The surface this binder covers is a patch of strands and loops on a LytR/AlgR family response regulator transcription factor from Sphingobacterium thalpophilum. It mixes aromatic and nonpolar side chains with acidic and basic ones.

The target's sequence is: MIRIGTPEAARPFSSARQAGYPGRIFLEKGGRLIKVNVPEITYLRADRDYTWIYTTDSSAYLSNHGIGVLSQRLDPDKFMRVHRSYMVNLEHVQELYRDVRRFYLLVSGEIEIGVGKQYVPMVRELIF

The starting design, a 94-residue minibinder, is: QSEEERREERLRVALRAQALIERLRRLRRRARRHNSPEHRRYARRFRRHIFALQYGIDDDDDDKPYDFDVEEMYEIFAETDRLIAKYEAFVAAQ

The two are predicted to dock like this:
Amino acid sequence: MIRIGTPEAARPFSSARQAGYPGRIFLEKGGRLIKVNVPEITYLRADRDYTWIYTTDSSAYLSNHGIGVLSQRLDPDKFMRVHRSYMVNLEHVQELYRDVRRFYLLVSGEIEIGVGKQYVPMVRELIF
Amino acid sequence: QSEEERREERLRVALRAQALIERLRRLRRRARRHNSPEHRRYARRFRRHIFALQYGIDDDDDDKPYDFDVEEMYEIFAETDRLIAKYEAFVAAQ
Repeated sequence: MIRIGTPEAARPFSSARQAGYPGRIFLEKGGRLIKVNVPEITYLRADRDYTWIYTTDSSAYLSNHGIGVLSQRLDPDKFMRVHRSYMVNLEHVQELYRDVRRFYLLVSGEIEIGVGKQYVPMVRELIF
Repeated sequence: QSEEERREERLRVALRAQALIERLRRLRRRARRHNSPEHRRYARRFRRHIFALQYGIDDDDDDKPYDFDVEEMYEIFAETDRLIAKYEAFVAAQ
């Protein structure tokens, strides 16, 4: 159990926010809250009612929030939902490619994520 | 073509896609056990084909359970069969 002060008067987590999106957040791991730099988040993966959050050092953090809730708290200019189960940090996407009549994203040079049918139109807007 | 004939064709296509997905999963596991660079490249190709087949038969829209393109699925089947044949030839040549 984590003992935290009064949440209603909580100070801004990051002073770098201009659109209300924090640059650093606390994520639970091992019963503790760990400070994570949001730019280091590479992608998010839904798992039932939970969401796994991955970072550049291959760490994984589990959030009790669903991926839809988390999408509202992350900068939409930086993070994009690309599948019912995946949201990616666009700054960590190296490739967008088509194969076997589907779109795929290469994230952090390691993880390949297929673009879900409902998300193809939005992903296509990234192609000039 | 009657509505029943179209439904029966879609069922056959979905069953074939499921069978191919299961076969690709077994092949991918085999390729990952070998873990050589060439086997890893095949494993990635198998993953893409699994996704492509699941995309075709899994519909995120609950209101449109039959909203896949049958002709597109036949094309994916042909591409998948070619990939499997290439891998089997590669393994046989080892």

From the binder's second helix, Phe51 lies against target Arg102, Tyr104, Gly114 and Val115, while Arg48 forms salt bridges with target Asp99 and Glu112. The third helix meets target Val100, Arg101 and Arg102, and an acidic binder loop reaches target Arg84, Lys117 and Gln118. All structures and binding effects here are computed and would need experimental confirmation.

Does the mutant with Asp58Gly and Tyr87Phe lose affinity for the target? No, it is predicted to gain affinity, and both mutations are carried forward. Neither position 58 in the loop nor position 87 in the third helix touches the target steadily, before or after. Elsewhere, binder Asp61 gains a salt bridge to target Arg84, and binder Asp67 loses a backbone hydrogen bond to target Lys117. Glycine may let the loop rearrange, but neither mutation can take the credit alone.

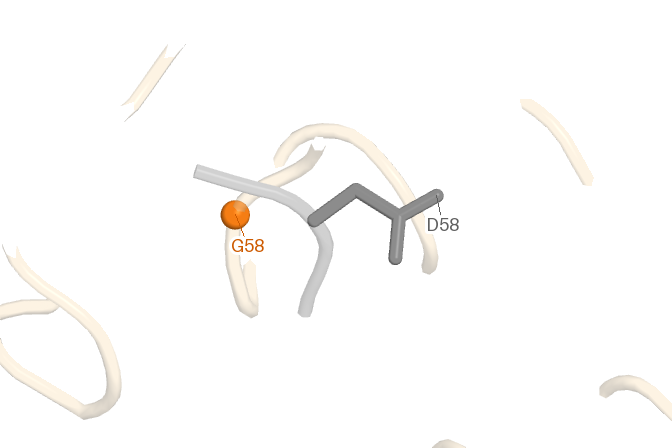
Asp58Gly is shown with the old residue gray and the new orange; target residues, blue in close-ups, are too distant to appear. In every panel, a dashed line is a polar contact in that particular model; the text goes by what most predictions agree on, which may be fewer bonds.

Does the mutant with Phe51Arg and Phe87Tyr bind more tightly than the best design so far? No, it is predicted to bind far less tightly. No reliable bound arrangement emerges. Phe87Tyr restores a starting residue that had no steady contact, so suspicion falls on position 51, where a flexible, charged chain replaces the ring that rested on target Tyr104 and its neighbours.

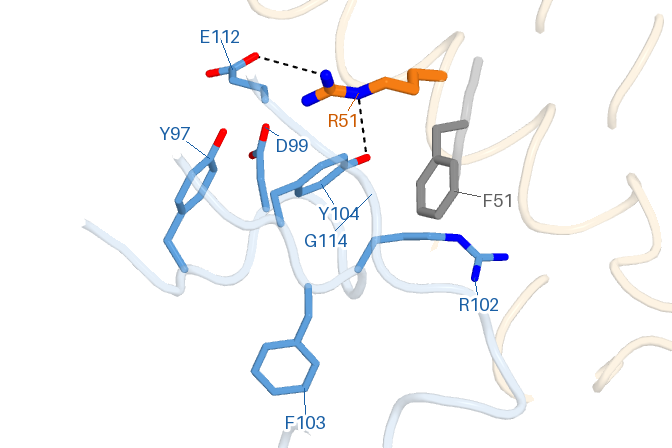
Phe51Arg is shown among target residues including Asp99, Arg102, Tyr104 and Glu112.

Do Arg47Lys and Asp62Ser undermine what the best design so far does well? No, the mutant keeps pace in predicted binding, though it is not adopted. In the second helix, Arg47 hydrogen-bonds to the backbone of target Glu112, which the shorter lysine only grazes. In the loop, serine gives up Asp62's faint contact with target Lys117 and Gln118. These contacts appear dispensable.

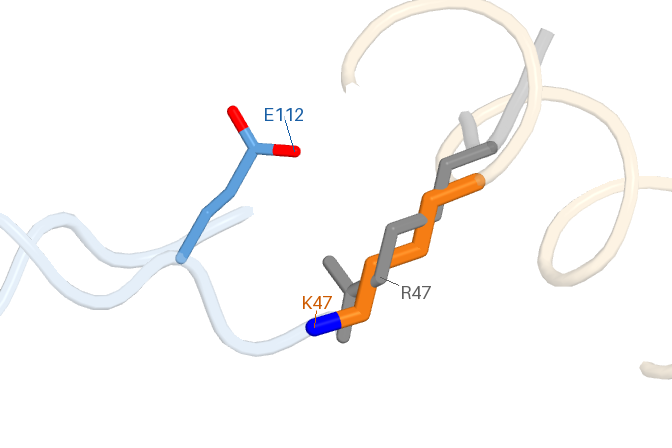
Arg47Lys is shown beside target Glu112.

What do Arg7Glu and Phe51Arg do to the strength of the complex? They weaken the modelled complex greatly, leaving the binder's placement uncertain. Arg7, in the first helix, has no steady contact to lose. Reversing its charge could act indirectly, but removal of the Phe51 ring is again the likelier cause.

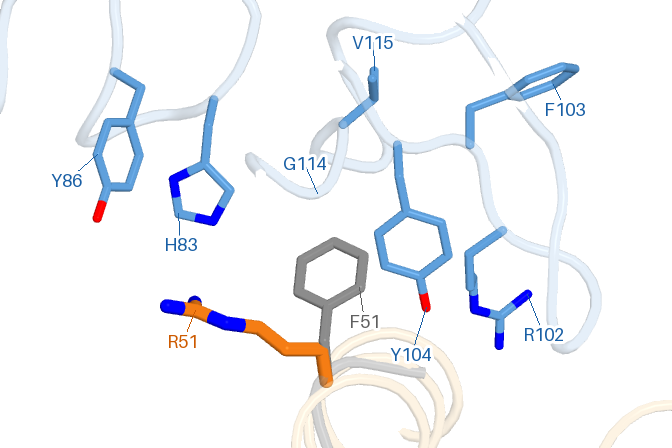
Phe51Arg is laid onto the earlier pose near target His83, Arg102, Tyr104 and Val115.

Do Glu75Gln and Ile76Arg disrupt the binder's association with the target? Yes, predicted association is severely disrupted, with no dependable structure to inspect. Both sit in the third helix, where Glu75 pairs with target Arg101 and Ile76 rests against target Val100 and Arg101. Removing an acid and putting a positive charge in place of a hydrocarbon plausibly suits this basic loop poorly, though the effects cannot be separated.

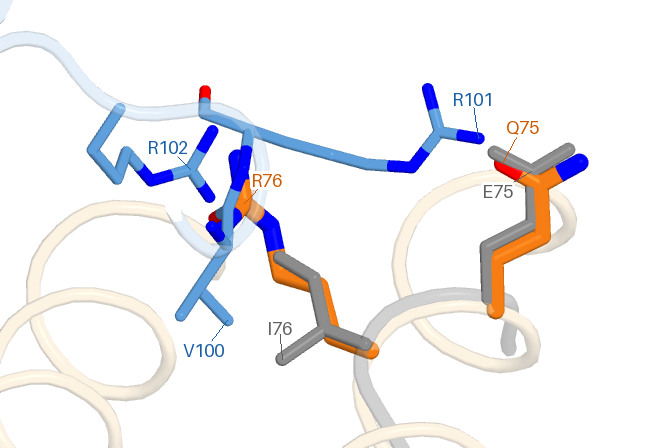
Glu75Gln and Ile76Arg are laid onto the earlier pose beside target Val100, Arg101 and Arg102.

It is a basic question, but what do Arg47Leu and Glu75Gln do to affinity? They sharply reduce predicted affinity, and the binder finds no convincing position. Leucine cannot make Arg47's side-chain hydrogen bond to target Glu112, and glutamine cannot form a salt bridge with target Arg101. Yet the Lys47 mutant shed that hydrogen bond harmlessly, so the contacts do not fully explain a drop this large.

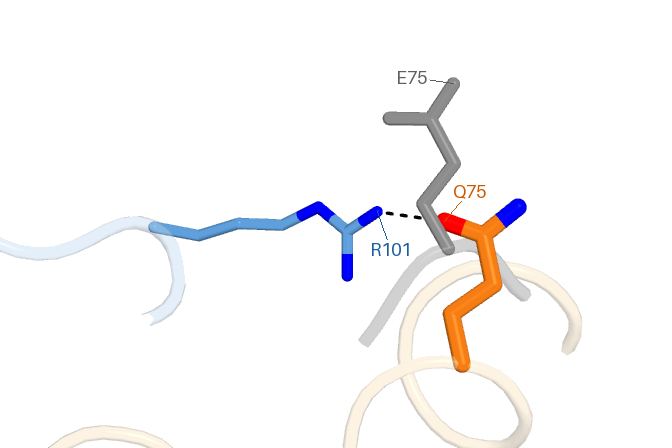
Glu75Gln is shown beside target Arg101.

Does the mutant with Arg23Glu and Phe51Arg lose affinity? Yes, a great deal of predicted affinity is lost, and how it would dock is unclear. Arg23, in the first helix, makes no lasting contact with the target. Phe51Arg has now fared poorly with different companions, which strengthens the inference that the ring's packing matters.

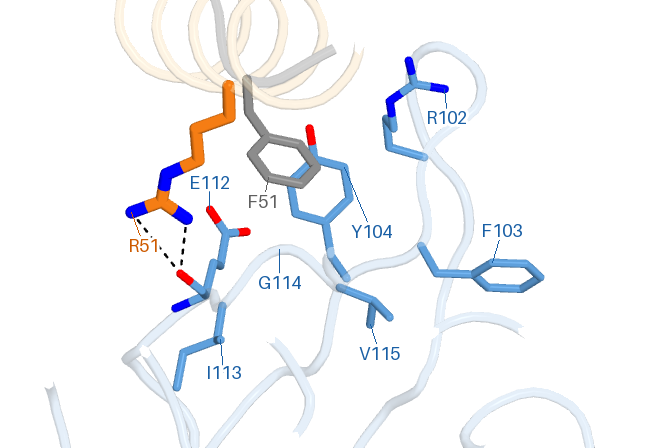
Phe51Arg is shown with target residues including Arg102, Tyr104, Glu112 and Gly114.

Does the mutant with Phe51Arg and Gly58Asp bind more tightly than the best design so far? No, its computed binding is much weaker. The binder shifts, and Arg51 forms salt bridges with target Asp99 and Glu112, still touching Tyr104 but leaving Arg102, Gly114 and Val115. The restored Asp58 only brushes target Arg84. Binder Tyr55 gains contact with target His83 and Gly114, while binder Arg48 loses its hold on target Tyr104. The new salt bridges apparently cannot replace the original fit.

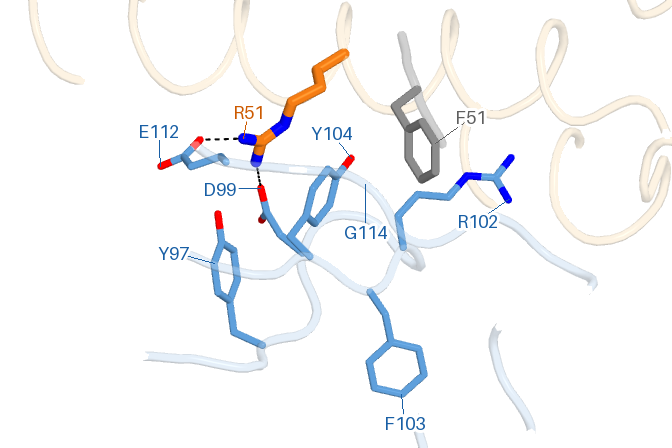
Phe51Arg is shown near target Tyr97, Asp99, Tyr104 and Glu112.

Do Arg45His and Glu72Leu undermine the best design so far? Yes, predicted binding suffers badly, and the complex has no clear geometry. Arg45, in the second helix, has no steady contact at this stage, whereas Glu72, in the third, pairs with target Arg102. Leucine cannot balance that charge, a plausible cause, although His45 may contribute.

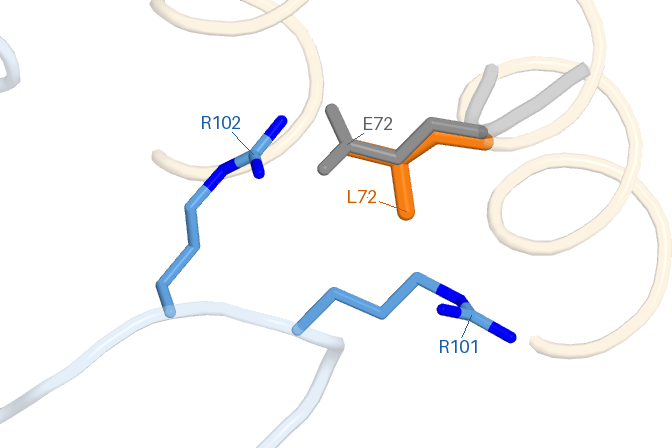
Glu72Leu is laid onto the earlier pose beside target Arg101 and Arg102.

What do Arg48Tyr and Ile76Met do to the strength of the complex? They are expected to weaken it greatly. Tyrosine cannot reproduce Arg48's salt bridges to target Asp99 and Glu112, and flexible methionine may fit target Val100 and Arg101 less well than branched isoleucine. With no trustworthy structure for the mutant, either explanation remains open.

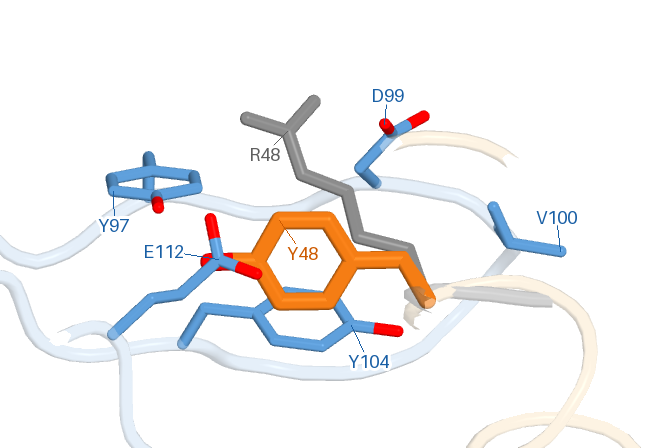
Arg48Tyr is laid onto the earlier pose near target Asp99, Tyr104 and Glu112.

Do Glu72Gln and Glu75Gln disrupt association? Yes, modelled association is heavily disrupted, and no settled placement emerges. Glutamine keeps roughly glutamate's shape but lacks the charge that pairs position 72 with target Arg102 and position 75 with target Arg101. This suggests that the third helix needs some negative charge here, without showing that both acids are necessary.

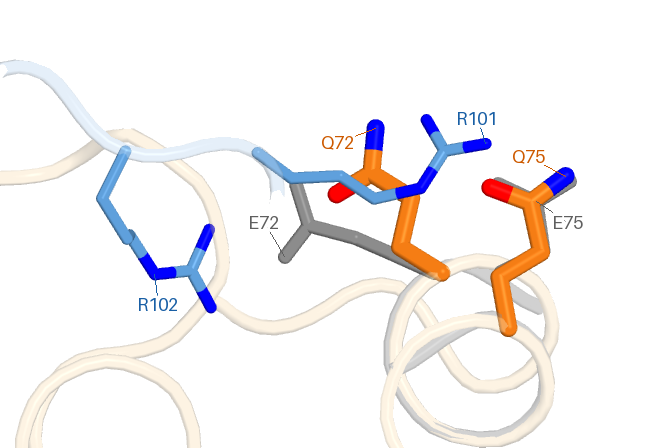
Glu72Gln and Glu75Gln are laid onto the earlier pose beside target Arg101 and Arg102.

What, simply put, do Asp61Glu and Asp62Glu do to affinity? They leave predicted affinity about where it was and are not kept. Position 61 trades its salt bridge with target Arg84 for a glancing contact with target Lys117, and position 62 loses its faint contacts. These loop interactions seem to contribute little.

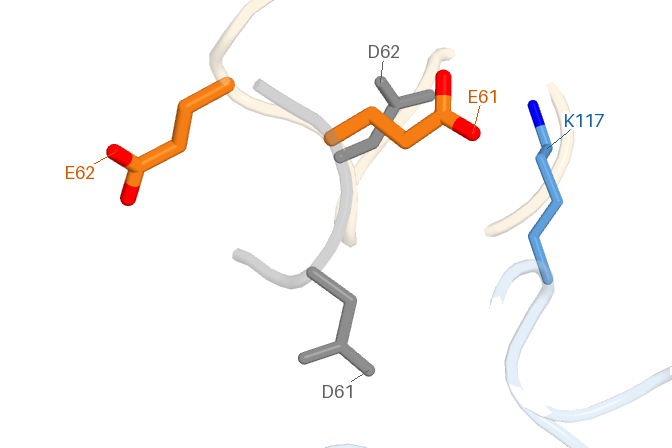
Asp61Glu and Asp62Glu are shown near target Lys117, with the old binder laid onto the new pose.

Does the mutant with Asp60Trp and Asp62Gln lose affinity? No, it gains predicted affinity and becomes the best design so far. Neither new loop residue contacts the target steadily, and the salt bridges from binder Asp60 and Asp61 to target Arg84 disappear. The contacts do not explain the gain; less charge crowding within the acidic loop is one possibility.

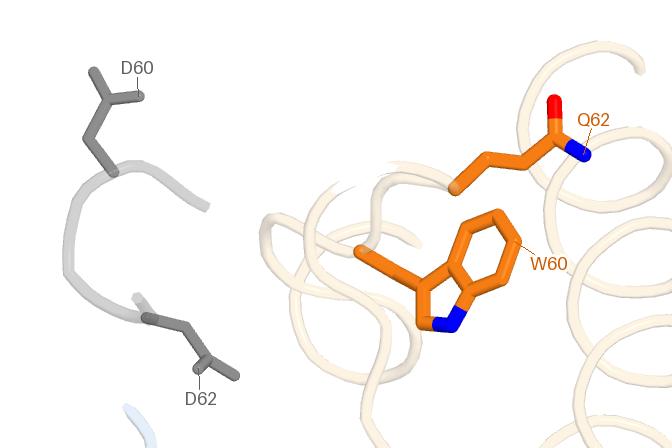
Asp60Trp and Asp62Gln are shown with the old binder laid onto the new pose and no target residue close enough to draw.

Does the mutant with Phe51Tyr and Glu79Trp bind more tightly than the best design so far? No, it is modelled as binding far less tightly, in no well-defined orientation. Tyrosine adds a hydroxyl that may be hard to accommodate where Phe51 meets target Gly114 and Val115. Tryptophan adds bulk and removes a charge in the third helix, where Glu79 lightly touches target Val100 and Arg101. Either could be responsible.

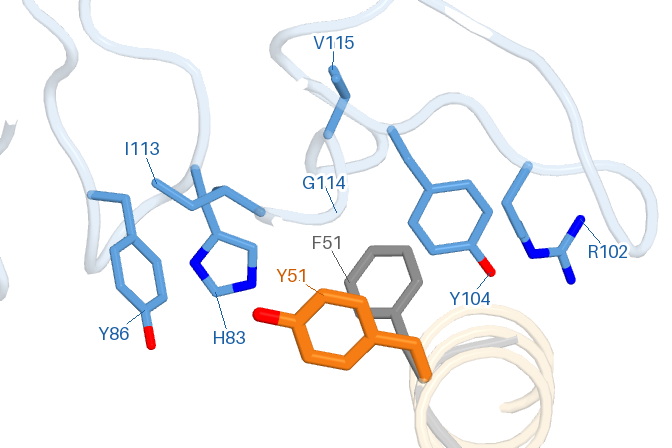
Phe51Tyr is laid onto the earlier pose near target His83, Tyr104, Gly114 and Val115.

Do Tyr55Asp and Glu75Ala undermine what the best design so far does well? No, they build on its predicted binding, and both are kept. In the second helix, Tyr55 lay against target Arg102, Gly116 and Lys117. Aspartate still touches Arg102 and Gly116, adding a salt bridge to Arg102 and a hydrogen bond to the backbone of Lys117. Ala75 stays against target Arg101 without a salt bridge, while binder Glu72 gains one with target Lys117. An acid at position 55 plausibly suits these basic neighbours, but the gain belongs to the pair.

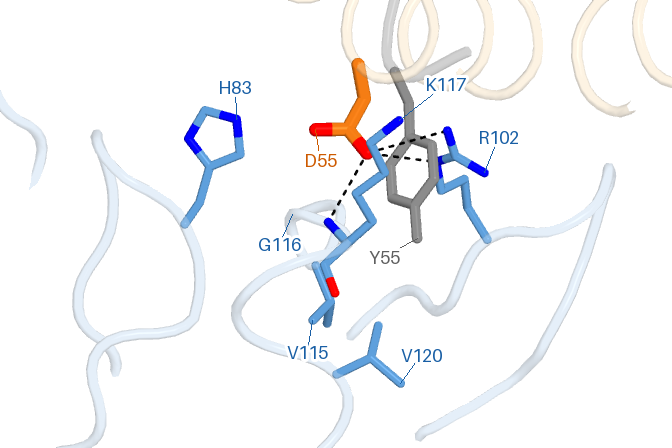
Tyr55Asp is shown with target residues including Arg102, Gly116 and Lys117.

What do Arg30Leu and Ala75Glu do to the strength of the complex? Nothing notable is predicted, so neither is kept. Position 30, in the first helix, has no steady contact either way. Glu75 regains its salt bridge to target Arg101 as binder Glu79 loses its own, suggesting that one acid simply stands in for the other.

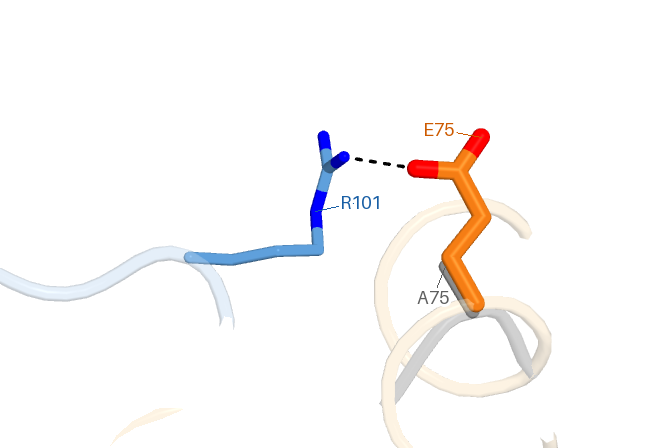
Ala75Glu is shown beside target Arg101.

The best design overall carries Tyr55Asp, Asp58Gly, Asp60Trp, Asp62Gln, Glu75Ala and Tyr87Phe. It is predicted to bind far better than the start, with a confidently modelled interface.

Its sequence is: QSEEERREERLRVALRAQALIERLRRLRRRARRHNSPEHRRYARRFRRHIFALQDGIGDWDQDKPYDFDVEEMYAIFAETDRLIAKFEAFVAAQ

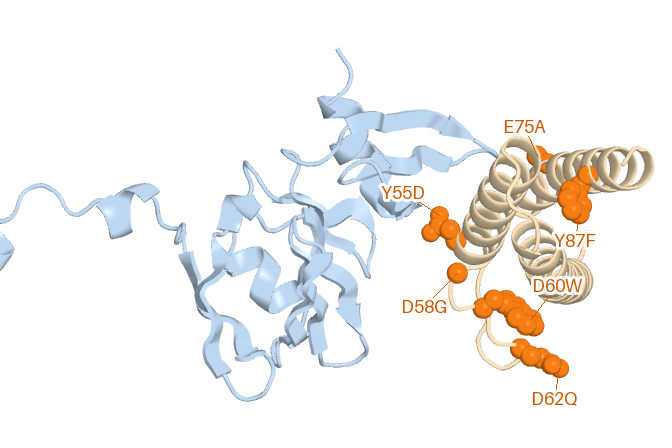
The final complex shows the target in pale blue, the binder in pale orange and the side chains that differ from the start as orange spheres.

The predictions favor a binder with phenylalanine at position 51, seated against target His83, Arg102, Tyr104, Gly114 and Val115. Around it, charges are matched: binder Arg48 pairs with target Asp99 and Glu112, supported by binder Arg45 at Asp99, while binder Asp55 and Glu72 face target Arg102 and Lys117. Binder His49 and Ala52 cover target Val100, and hydrophobic Ile76 and acidic Glu79 meet target Arg101. In this setting, position 75 accepts alanine or glutamate. The binder's loop can spare several acids, with Asp59 pairing with target Arg84 in the final model.

The predictions most consistently disfavor arginine at position 51. They also counsel caution over tyrosine there, neutralizing Glu72, replacing Arg48 or Ile76, and introducing Leu47, Gln75 or Trp79, though each of these was tested only alongside another mutation.